# Fitting a minibinder strand to a Lactobacillus cell surface protein

The binder covers a long stretch of exposed β-strand edges on its target, a cell surface protein from Lactiplantibacillus mudanjiangensis. One strand of the 63-residue minibinder lies between these edges and hydrogen-bonds to their backbones, while a helix rests against the polar surface alongside.

Target sequence: MKKHWGLMTLGVVALFAMPIAGQATSIVSGGNTNATVSIVDGDGDIELTTAPSIDFGSVKATAGSTTITATSVNDPITVTNSGKTSGWNVTVNGDGFKDGSGEIDLGATLHLDNGTPTPVDSTNISTAPTAPAKLAVDGSGTDVNAFTAQTKAGVGDWTDVFSTSNVTLDIPAGATPNDYSTNLTWTLTNAPA

Starting binder sequence: QRRRELNGGGRRYVTRDEDFAHIRLLDDGEDPAAVEAARLEAFERRREEFRAKRTYELEDEDQ

Predicted complex (target, then binder):
Amino acid sequence: MKKHWGLMTLGVVALFAMPIAGQATSIVSGGNTNATVSIVDGDGDIELTTAPSIDFGSVKATAGSTTITATSVNDPITVTNSGKTSGWNVTVNGDGFKDGSGEIDLGATLHLDNGTPTPVDSTNISTAPTAPAKLAVDGSGTDVNAFTAQTKAGVGDWTDVFSTSNVTLDIPAGATPNDYSTNLTWTLTNAPA
Amino acid sequence: QRRRELNGGGRRYVTRDEDFAHIRLLDDGEDPAAVEAARLEAFERRREEFRAKRTYELEDEDQ
């Protein structure tokens, strides 16, 4: 890495000194021209348009506790925002991994770690929303923050992308063979958390 | 006060999306390969059902 003094000169924008016959006019000496644009709020609301469905596959029941990695995470979290600057947040809760009758609760904890905020349009210049490095969803029904934009952030359309390696399920000891599933409720509010 | 001021002259609102996560814990004698196609089909059918239930709620707090 090289260090240089005076390499960063912001004042050099007036590098164009091209006198034109007749008068030294226009670009080099005549002055600045301005172009302006006014951007107004777009129509439509901020919406939550997708959220993940998660498959952990089939695994052999074990006597001890275990941690299972998802086989698929289907859809990112997607927020569509047509230019609103209010900010927004997405929370998630779960009602617990239960068998088909709802009588047996697996007692599992779902982890959705290291979600990656990604703009739908790669040229989007808005400040990115944030996702927590650790996100745990248990069966308590407690809302936990998953994806948040501060005021003036998260403008345009944004996804929060989870790789399967970051999506895990902690299963306590003593789990019995069955199909287990949890409902996940994702809620977008048009304000930061 | 439970009421909120107008948000930029508009309204405060909420949208919700229902979804799910699933695992099958196998019995000692089960072979996952033997049931995988049916399991995936059921998973995908359930995804479609949840997408049909998606809701949008407006929370309008006029002054």
């Amino acid at each position: 890495m090289k260090k240089h003094w005076g390499l960063m000169t912001l004042g050099v924008v007036a590098l164009f000194a091209m006198p034109i016959a007749g008068q030294a006019t226009s670009i080099v000496s005549g002055g600045n021209t301005n172009a302006t644009v006014s951007i107004v709020d777009g129509d439509g609301d901020i919406e939550l348009t997708t959220a993940p469905s998660i498959d952990f596959g089939s695994v052999k029941a074990t006597a001890g506790s275990t941690t299972i990695t998802a086989t698929s995470v289907n859809d990112p979290i997607t927020v569509t925002n047509s230019g609103k600057t209010s900010g927004w947040n997405v929370t998630v809760n779960g009602d617990g991994f239960k068998d088909g009758s709802g009588e047996i609760d697996l007692g599992a904890t779902l982890h959705l770690d290291n979600g990656t905020p990604t703009p739908v349009d790669s040229t989007n210049i808005s400040t990115a929303p944030t996702a927590p490095a650790k996100l745990a969803v248990d069966g308590s029904g407690t809302d936990v923050n998953a994806f948040t934009a501060q005021t003036k952030a998260g403008v345009g359309d944004w996804t929060d992308v989870f790789s399967t390696s970051n999506v895990t399920l902690d299963i306590p000891a003593g789990a019995t063979p069955n199909d287990y599933s949890t409902n996940l409720t994702w809620t977008l509010t048009n304000a930061p958390a | 006060q439970r009421r909120r001021e107008l948000n930029g002259g508009g309204r405060r609102y909420v949208t919700r999306d229902e979804d799910f996560a699933h695992i099958r814990l196998l019995d000692d004698g089960e072979d996952p390969a033997a049931v995988e196609a049916a399991r995936l089909e059921a998973f995908e059918r359930r995804r479609e059902e949840f997408r049909a239930k998606r809701t949008y709620e407006l929370e309008d707090e006029d002054q």

All structures and binding changes described here are computational predictions, not experimental observations. Each mutant is made from the best design so far and compared with it. Substitutions are always in the binder, and target residues are identified as such.

## E18D, A21L and R51K

In the binder strand, E18 hydrogen-bonds to target T185 and A21 sits against target I54 and F97. In the helix, R51 forms a salt bridge with target D75. This mutant is predicted to weaken binding greatly, and no reliable bound structure emerges. Leucine may be too large for the space around A21, although the other substitutions could contribute.

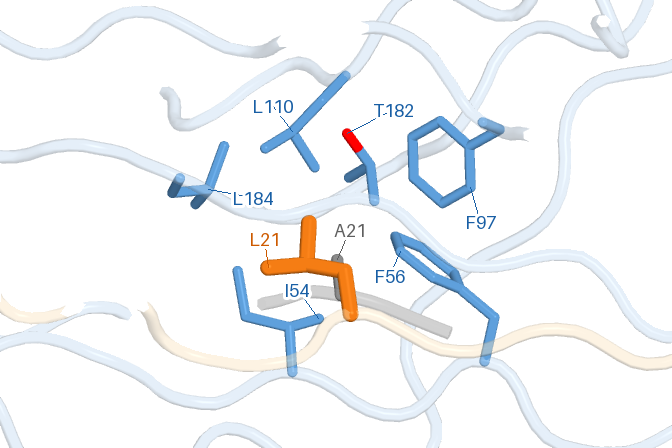
A21L, with the old side chain in gray, the new one in orange and target residues, including I54, F56 and F97, in blue. The close-ups each come from a single predicted structure, whose polar contacts are dashed; the description keeps to bonds found in a majority of the models.

## R11Y, I23L and F50L

The loop backbone at R11 bonds to target N190, strand residue I23 nestles among target F56, V59, I68 and L169, and helix residue F50 meets target N183. Predicted binding is much weaker, and the binder cannot be placed with confidence. The hydrophobic cluster may prefer isoleucine's branching to leucine's, but that substitution is not tested alone.

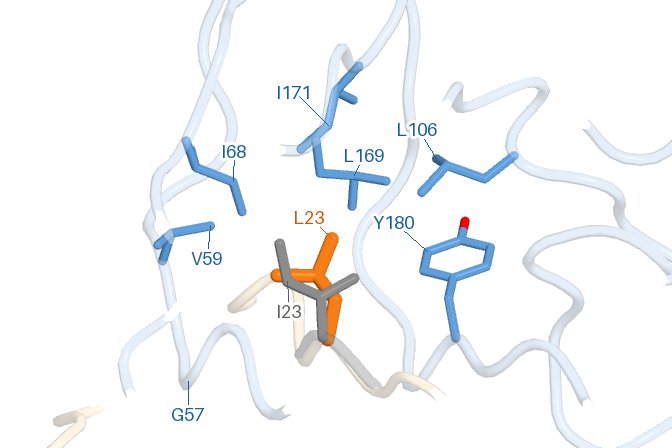
I23L among target V59, I68, L169 and Y180.

## R16L, F20L and F43L

Along the strand, R16 contacts target T187 and F20 pairs with the backbone of target I54. Helix residue F43 covers target S53, I54 and D55. The substitutions are predicted to weaken binding. L16 reaches target L48 and T50, and L20 keeps its pairing, but L43 only grazes target D55. Losing the broad aromatic face is a plausible cause.

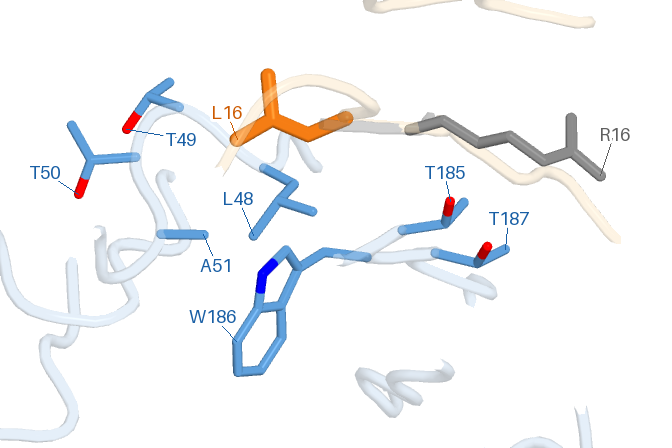
R16L beside target L48, T50, W186 and T187.

## A21H, E44S and R47L

A21 faces target I54 and F97. On the helix, E44 has no lasting partner, while R47 touches target S53 and N74 and pairs with target D75. Predicted binding is far weaker, with no dependable pose. Histidine may crowd a hydrophobic site, and leucine cannot replace arginine's salt bridge.

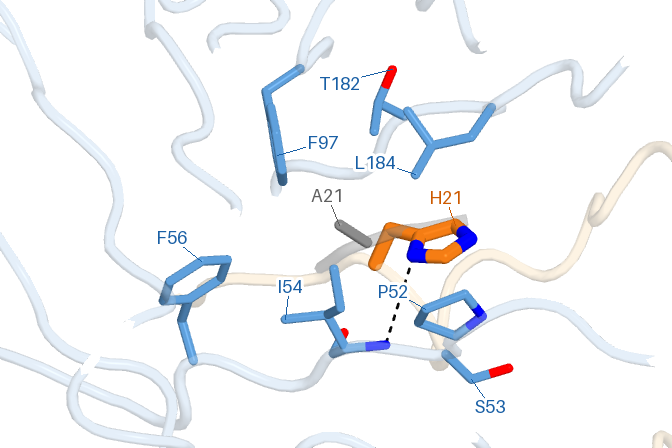
A21H near target I54, F56, F97 and L184.

## D17N, H22A and L25I

In the strand, D17 contacts target L48 and A51, H22 hydrogen-bonds to target D179, and L25 lies against target P177 and Y180. This combination is predicted to strengthen binding and becomes the best design so far. N17 and A22 give up side-chain contacts but retain backbone pairing, while I25 adds target A61 and T176 to its neighbors. Fuller packing at the strand's end may outweigh the lost polar contacts.

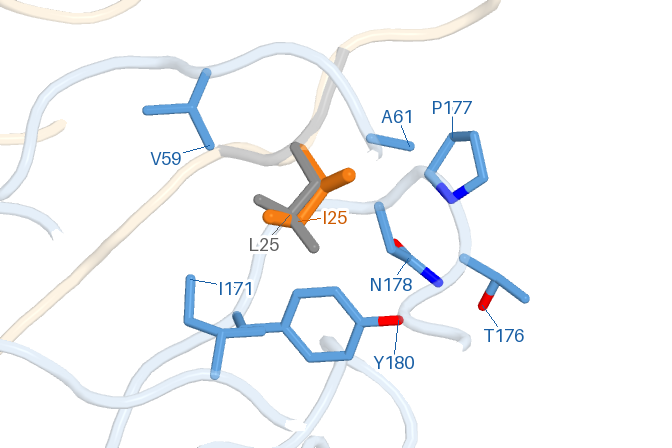
L25I among target A61, T176, P177 and Y180.

## I25T, D27W and R54H

I25 occupies the site beside target A61 and Y180. In the loops, D27 brushes target P177 and R54 bonds to the backbone of target T49. The mutant is predicted to weaken binding sharply and yields no trustworthy pose. Threonine, though branched like isoleucine, may be too small and polar here, and the bulky tryptophan could also interfere.

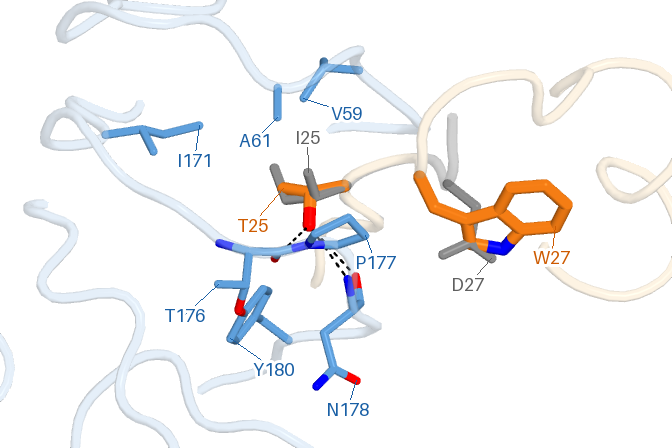
I25T and D27W near target A61, P177 and Y180.

## E18R, D19A and R54V

E18 now only skims target L184 and T185. Its strand neighbor D19 touches target P52 and hydrogen-bonds to target S53, and R54 bonds to target T49. Predicted binding is essentially unchanged, and the mutant is not kept. R18 and V54 make only glancing contact. A19 retains its backbone pairing with target L184, and a new bond from the F20 backbone to target S53 may offset the one lost with aspartate.

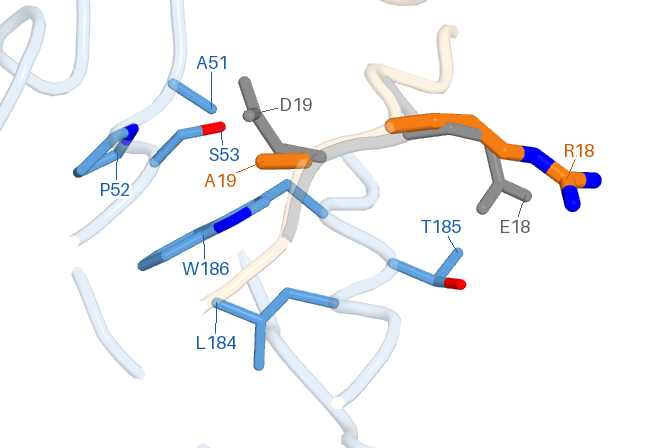
D19A and E18R beside target P52, S53, L184 and T185.

## V14L, D19V and Y56D

Strand residue V14 rests on target T187 and T189, and D19 on target P52 and S53. Y56, in the binder's second strand, now has no stable contact. Predicted binding is much weaker, leaving no reliable structure to inspect. Since alanine is tolerated at position 19, valine's branching may be the difficulty, though either accompanying substitution could be responsible.

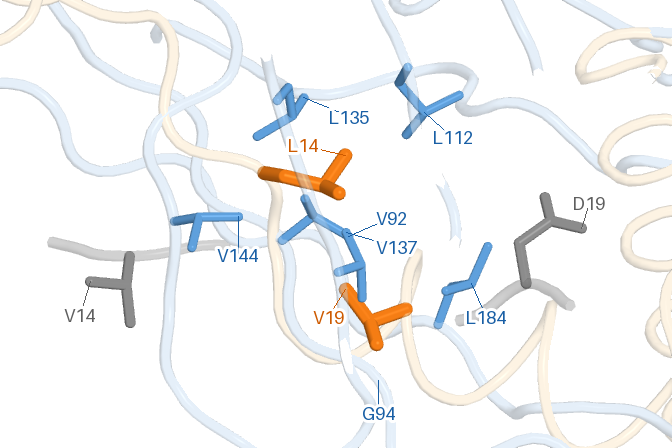
D19V and V14L, overlaid on the earlier design's pose, with target V92, L112, V144 and L184.

## R24I, D27L and Y56F

Strand residue R24 lies against target S58 and forms a salt bridge with target D179. D27 lightly touches target P177, and Y56 has no steady partner. These substitutions are predicted to weaken binding. I24 keeps the packing and backbone bonds without the salt bridge, L27 settles on target P177, and binder F56 grazes target E47. The new nonpolar contacts may not repay the lost charge pair.

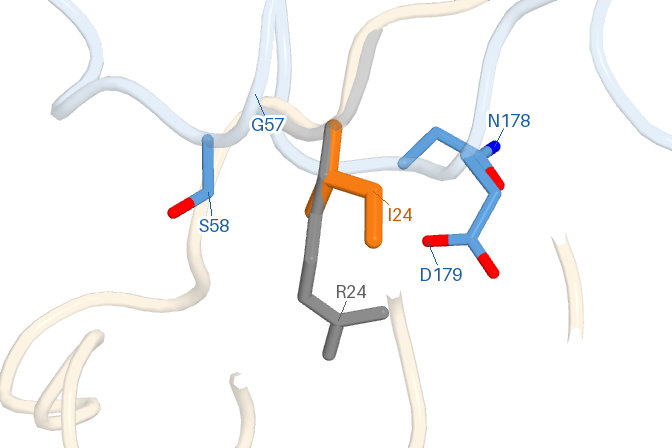
R24I beside target G57, S58, N178 and D179.

## T15I, R39A and Y56F

Strand residue T15 pairs with the backbone of target L188, helix residue R39 forms a salt bridge with target D55, and Y56 lacks a lasting contact. Here predicted binding is far weaker. I15 gains packing against target E47 and L188, but neither A39 nor binder F56 holds the target. The missing salt bridge, which probably helps secure the helix, is the likeliest explanation.

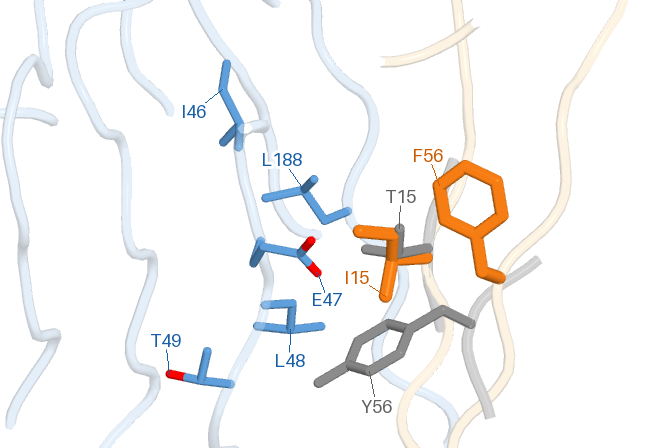
T15I and Y56F with target E47, L48 and L188.

## R16K, F20I and F43S

R16 rests on target T187, F20 on target S53, and F43 across target S53, I54 and D55. The mutant is predicted to weaken binding greatly. K16 keeps its contact and I20 meets target S181, but S43 loses touch with the target. Binder R46 also loses its bond to target S181, and binder E36 approaches the like-charged target D55. Removing the ring at position 43 may unseat the helix.

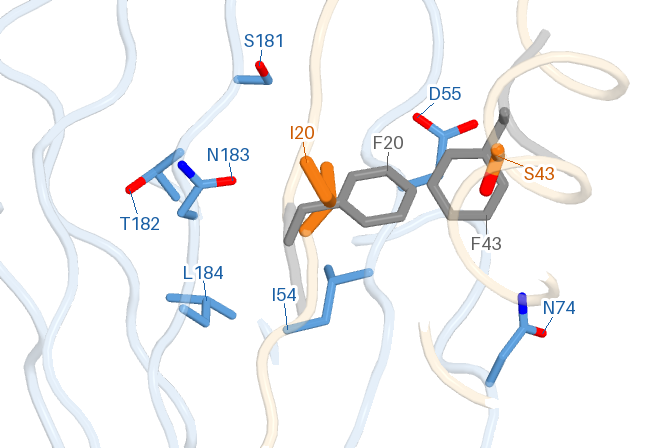
F20I and F43S near target I54, D55, N74 and S181.

## L26I, F43Y and E44R

Loop residue L26 lies along target S58, V59 and K60, F43 covers target S53 to D55, and E44 just reaches target N74. Predicted binding is weaker. I26 trades some packing for a backbone bond to target A61, and R44 has no steady partner. Y43 keeps the ring contacts and adds hydrogen bonds to target S53, I54 and N74. These contacts do not readily explain the result.

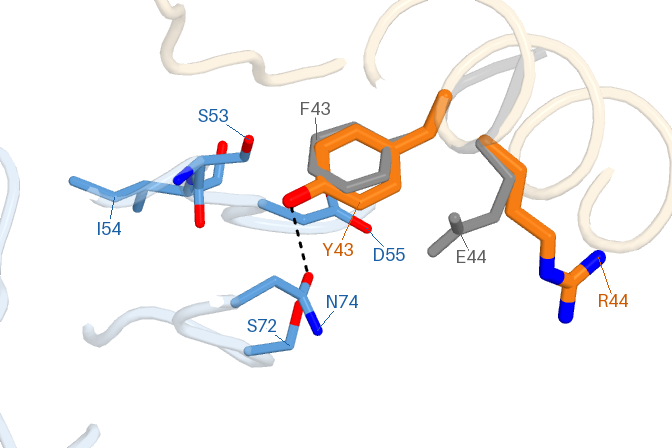
F43Y and E44R beside target S53, I54, D55 and N74.

## F43I, R51A and R54Y

F43 spans target S53 to D55, R51 pairs with target D75, and R54 bonds to target T49. Together the substitutions are predicted to weaken binding. I43 contacts only target D55, Y54 brushes target E47 and L48, and neither A51 nor the unchanged R47 pairs with target D75. Reduced packing and lost charge pairing probably both loosen the helix.

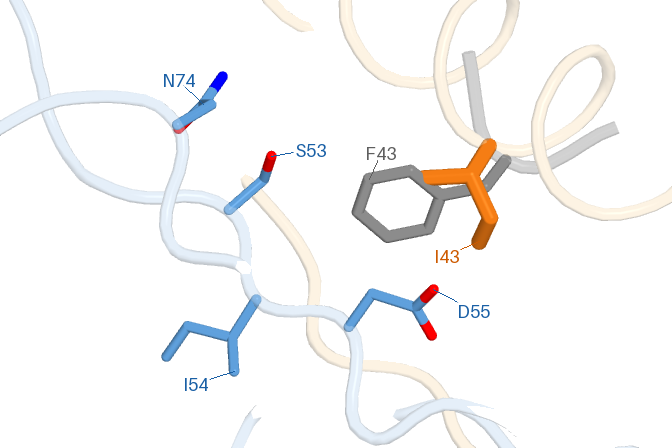
F43I against target S53, I54, D55 and N74.

## N17A, D19S and R24Y

N17 touches target L48, D19 hydrogen-bonds to target S53, and R24 pairs with target D179. Predicted binding is stronger, so all three substitutions are carried forward. A17 preserves its contacts, and S19 hydrogen-bonds to target W186 and the backbone of target P52, suggesting that a small hydroxyl suits this site. Y24 lies against target S58 and D179 without a salt bridge, its ring perhaps covering them better than isoleucine does.

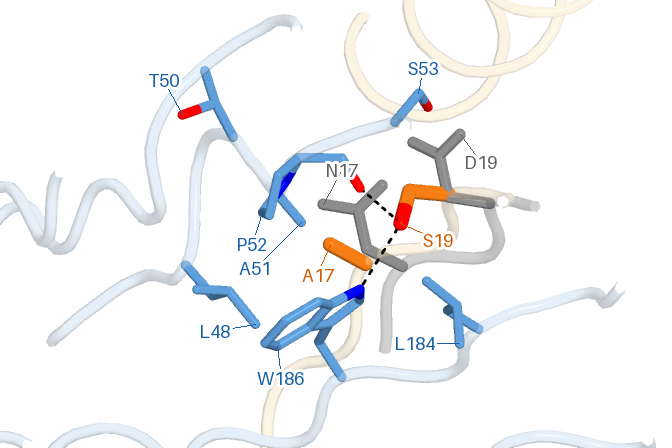
D19S and N17A among target L48, P52, S53 and W186.

## N7A, T15I and F50L

Loop residue N7 has no stable contact, T15 bonds to the backbones of target L48 and L188, and F50 only skims target N183. This mutant is predicted to strengthen binding and becomes the best design so far. The pose shifts, A7 and L50 make no steady contact, and I15 packs against target E47 and L188. Isoleucine favors strands and adds nonpolar surface, which may explain the gain. Its earlier appearance in a much poorer mutant shows how companion substitutions can mislead.

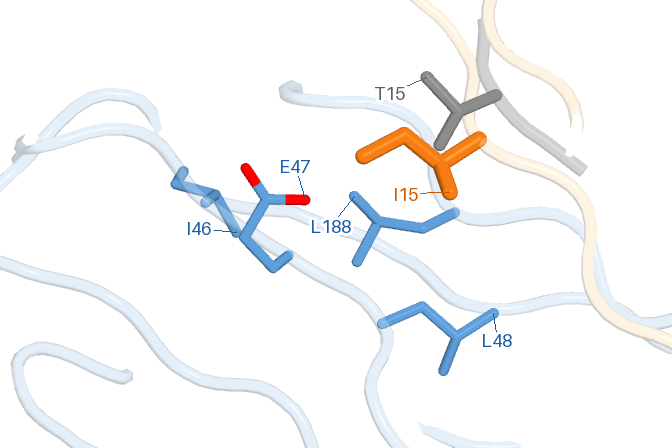
T15I, with the old binder overlaid on the new pose, beside target I46, E47, L48 and L188.

## R11Y, F20P and K53N

The R11 backbone bonds to target N190, F20 bonds to target S53 and I54, and loop residue K53 has no lasting partner. Predicted binding stays about the same, and the substitutions are not kept. In a shifted pose, Y11 retains its bond, while P20, which lacks an amide hydrogen, keeps only the bond to target I54. Small gains along the helix may balance packing lost along the strand.

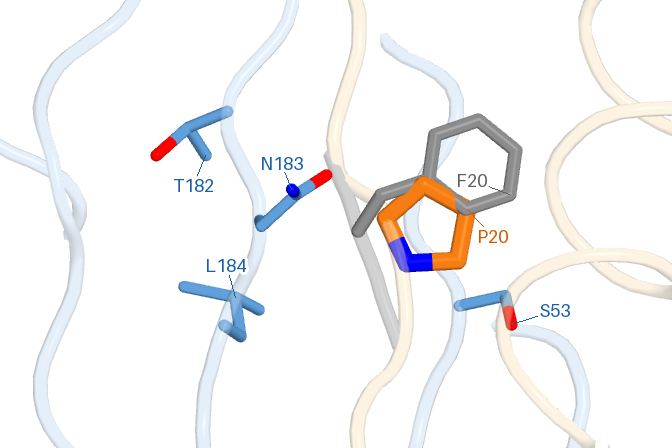
F20P near target S53, T182, N183 and L184.

## N7A, T15I, D17A, D19S, H22A, R24Y, L25I and F50L together

The best design overall carries these eight substitutions, and its predicted binding is much stronger than that of the starting design.

Final binder sequence: QRRRELAGGGRRYVIRAESFAAIYILDDGEDPAAVEAARLEAFERRREELRAKRTYELEDEDQ

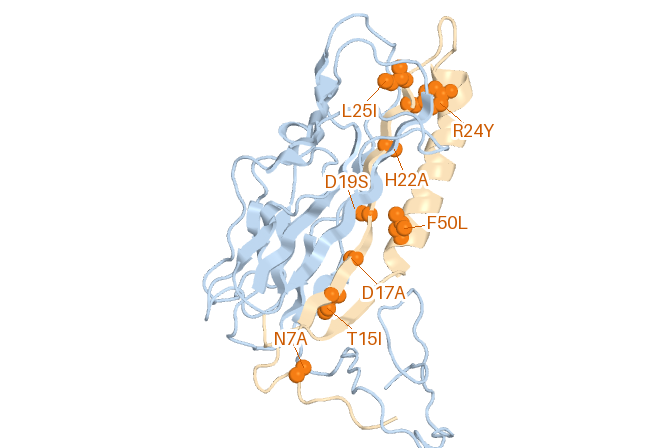
The final complex, with the target in pale blue, the binder in pale orange and side chains that differ from the start as orange spheres.

## What this target wants from a binder

The predictions favor a long strand, binder residues 13 to 25, whose backbone pairs with target strands on both sides. Small side chains suit its middle: alanine at 17, 21 and 22, and serine at 19. Isoleucine suits position 15 and the hydrophobic sites at 23 and 25, while tyrosine can replace the charged residue at 24. Positions 11, 18 and 20 appear more tolerant.

On the helix, the predictions favor phenylalanine at 43 over target S53 to D55, with arginine at 39 facing target D55 and at 47 and 51 facing target D75.

Because every mutant combines substitutions, these preferences remain inferences. The predictions argue against enlarging A21, placing valine at 19 or leucine at 23, making position 25 polar, removing those helix arginines, or replacing F43, even with tyrosine.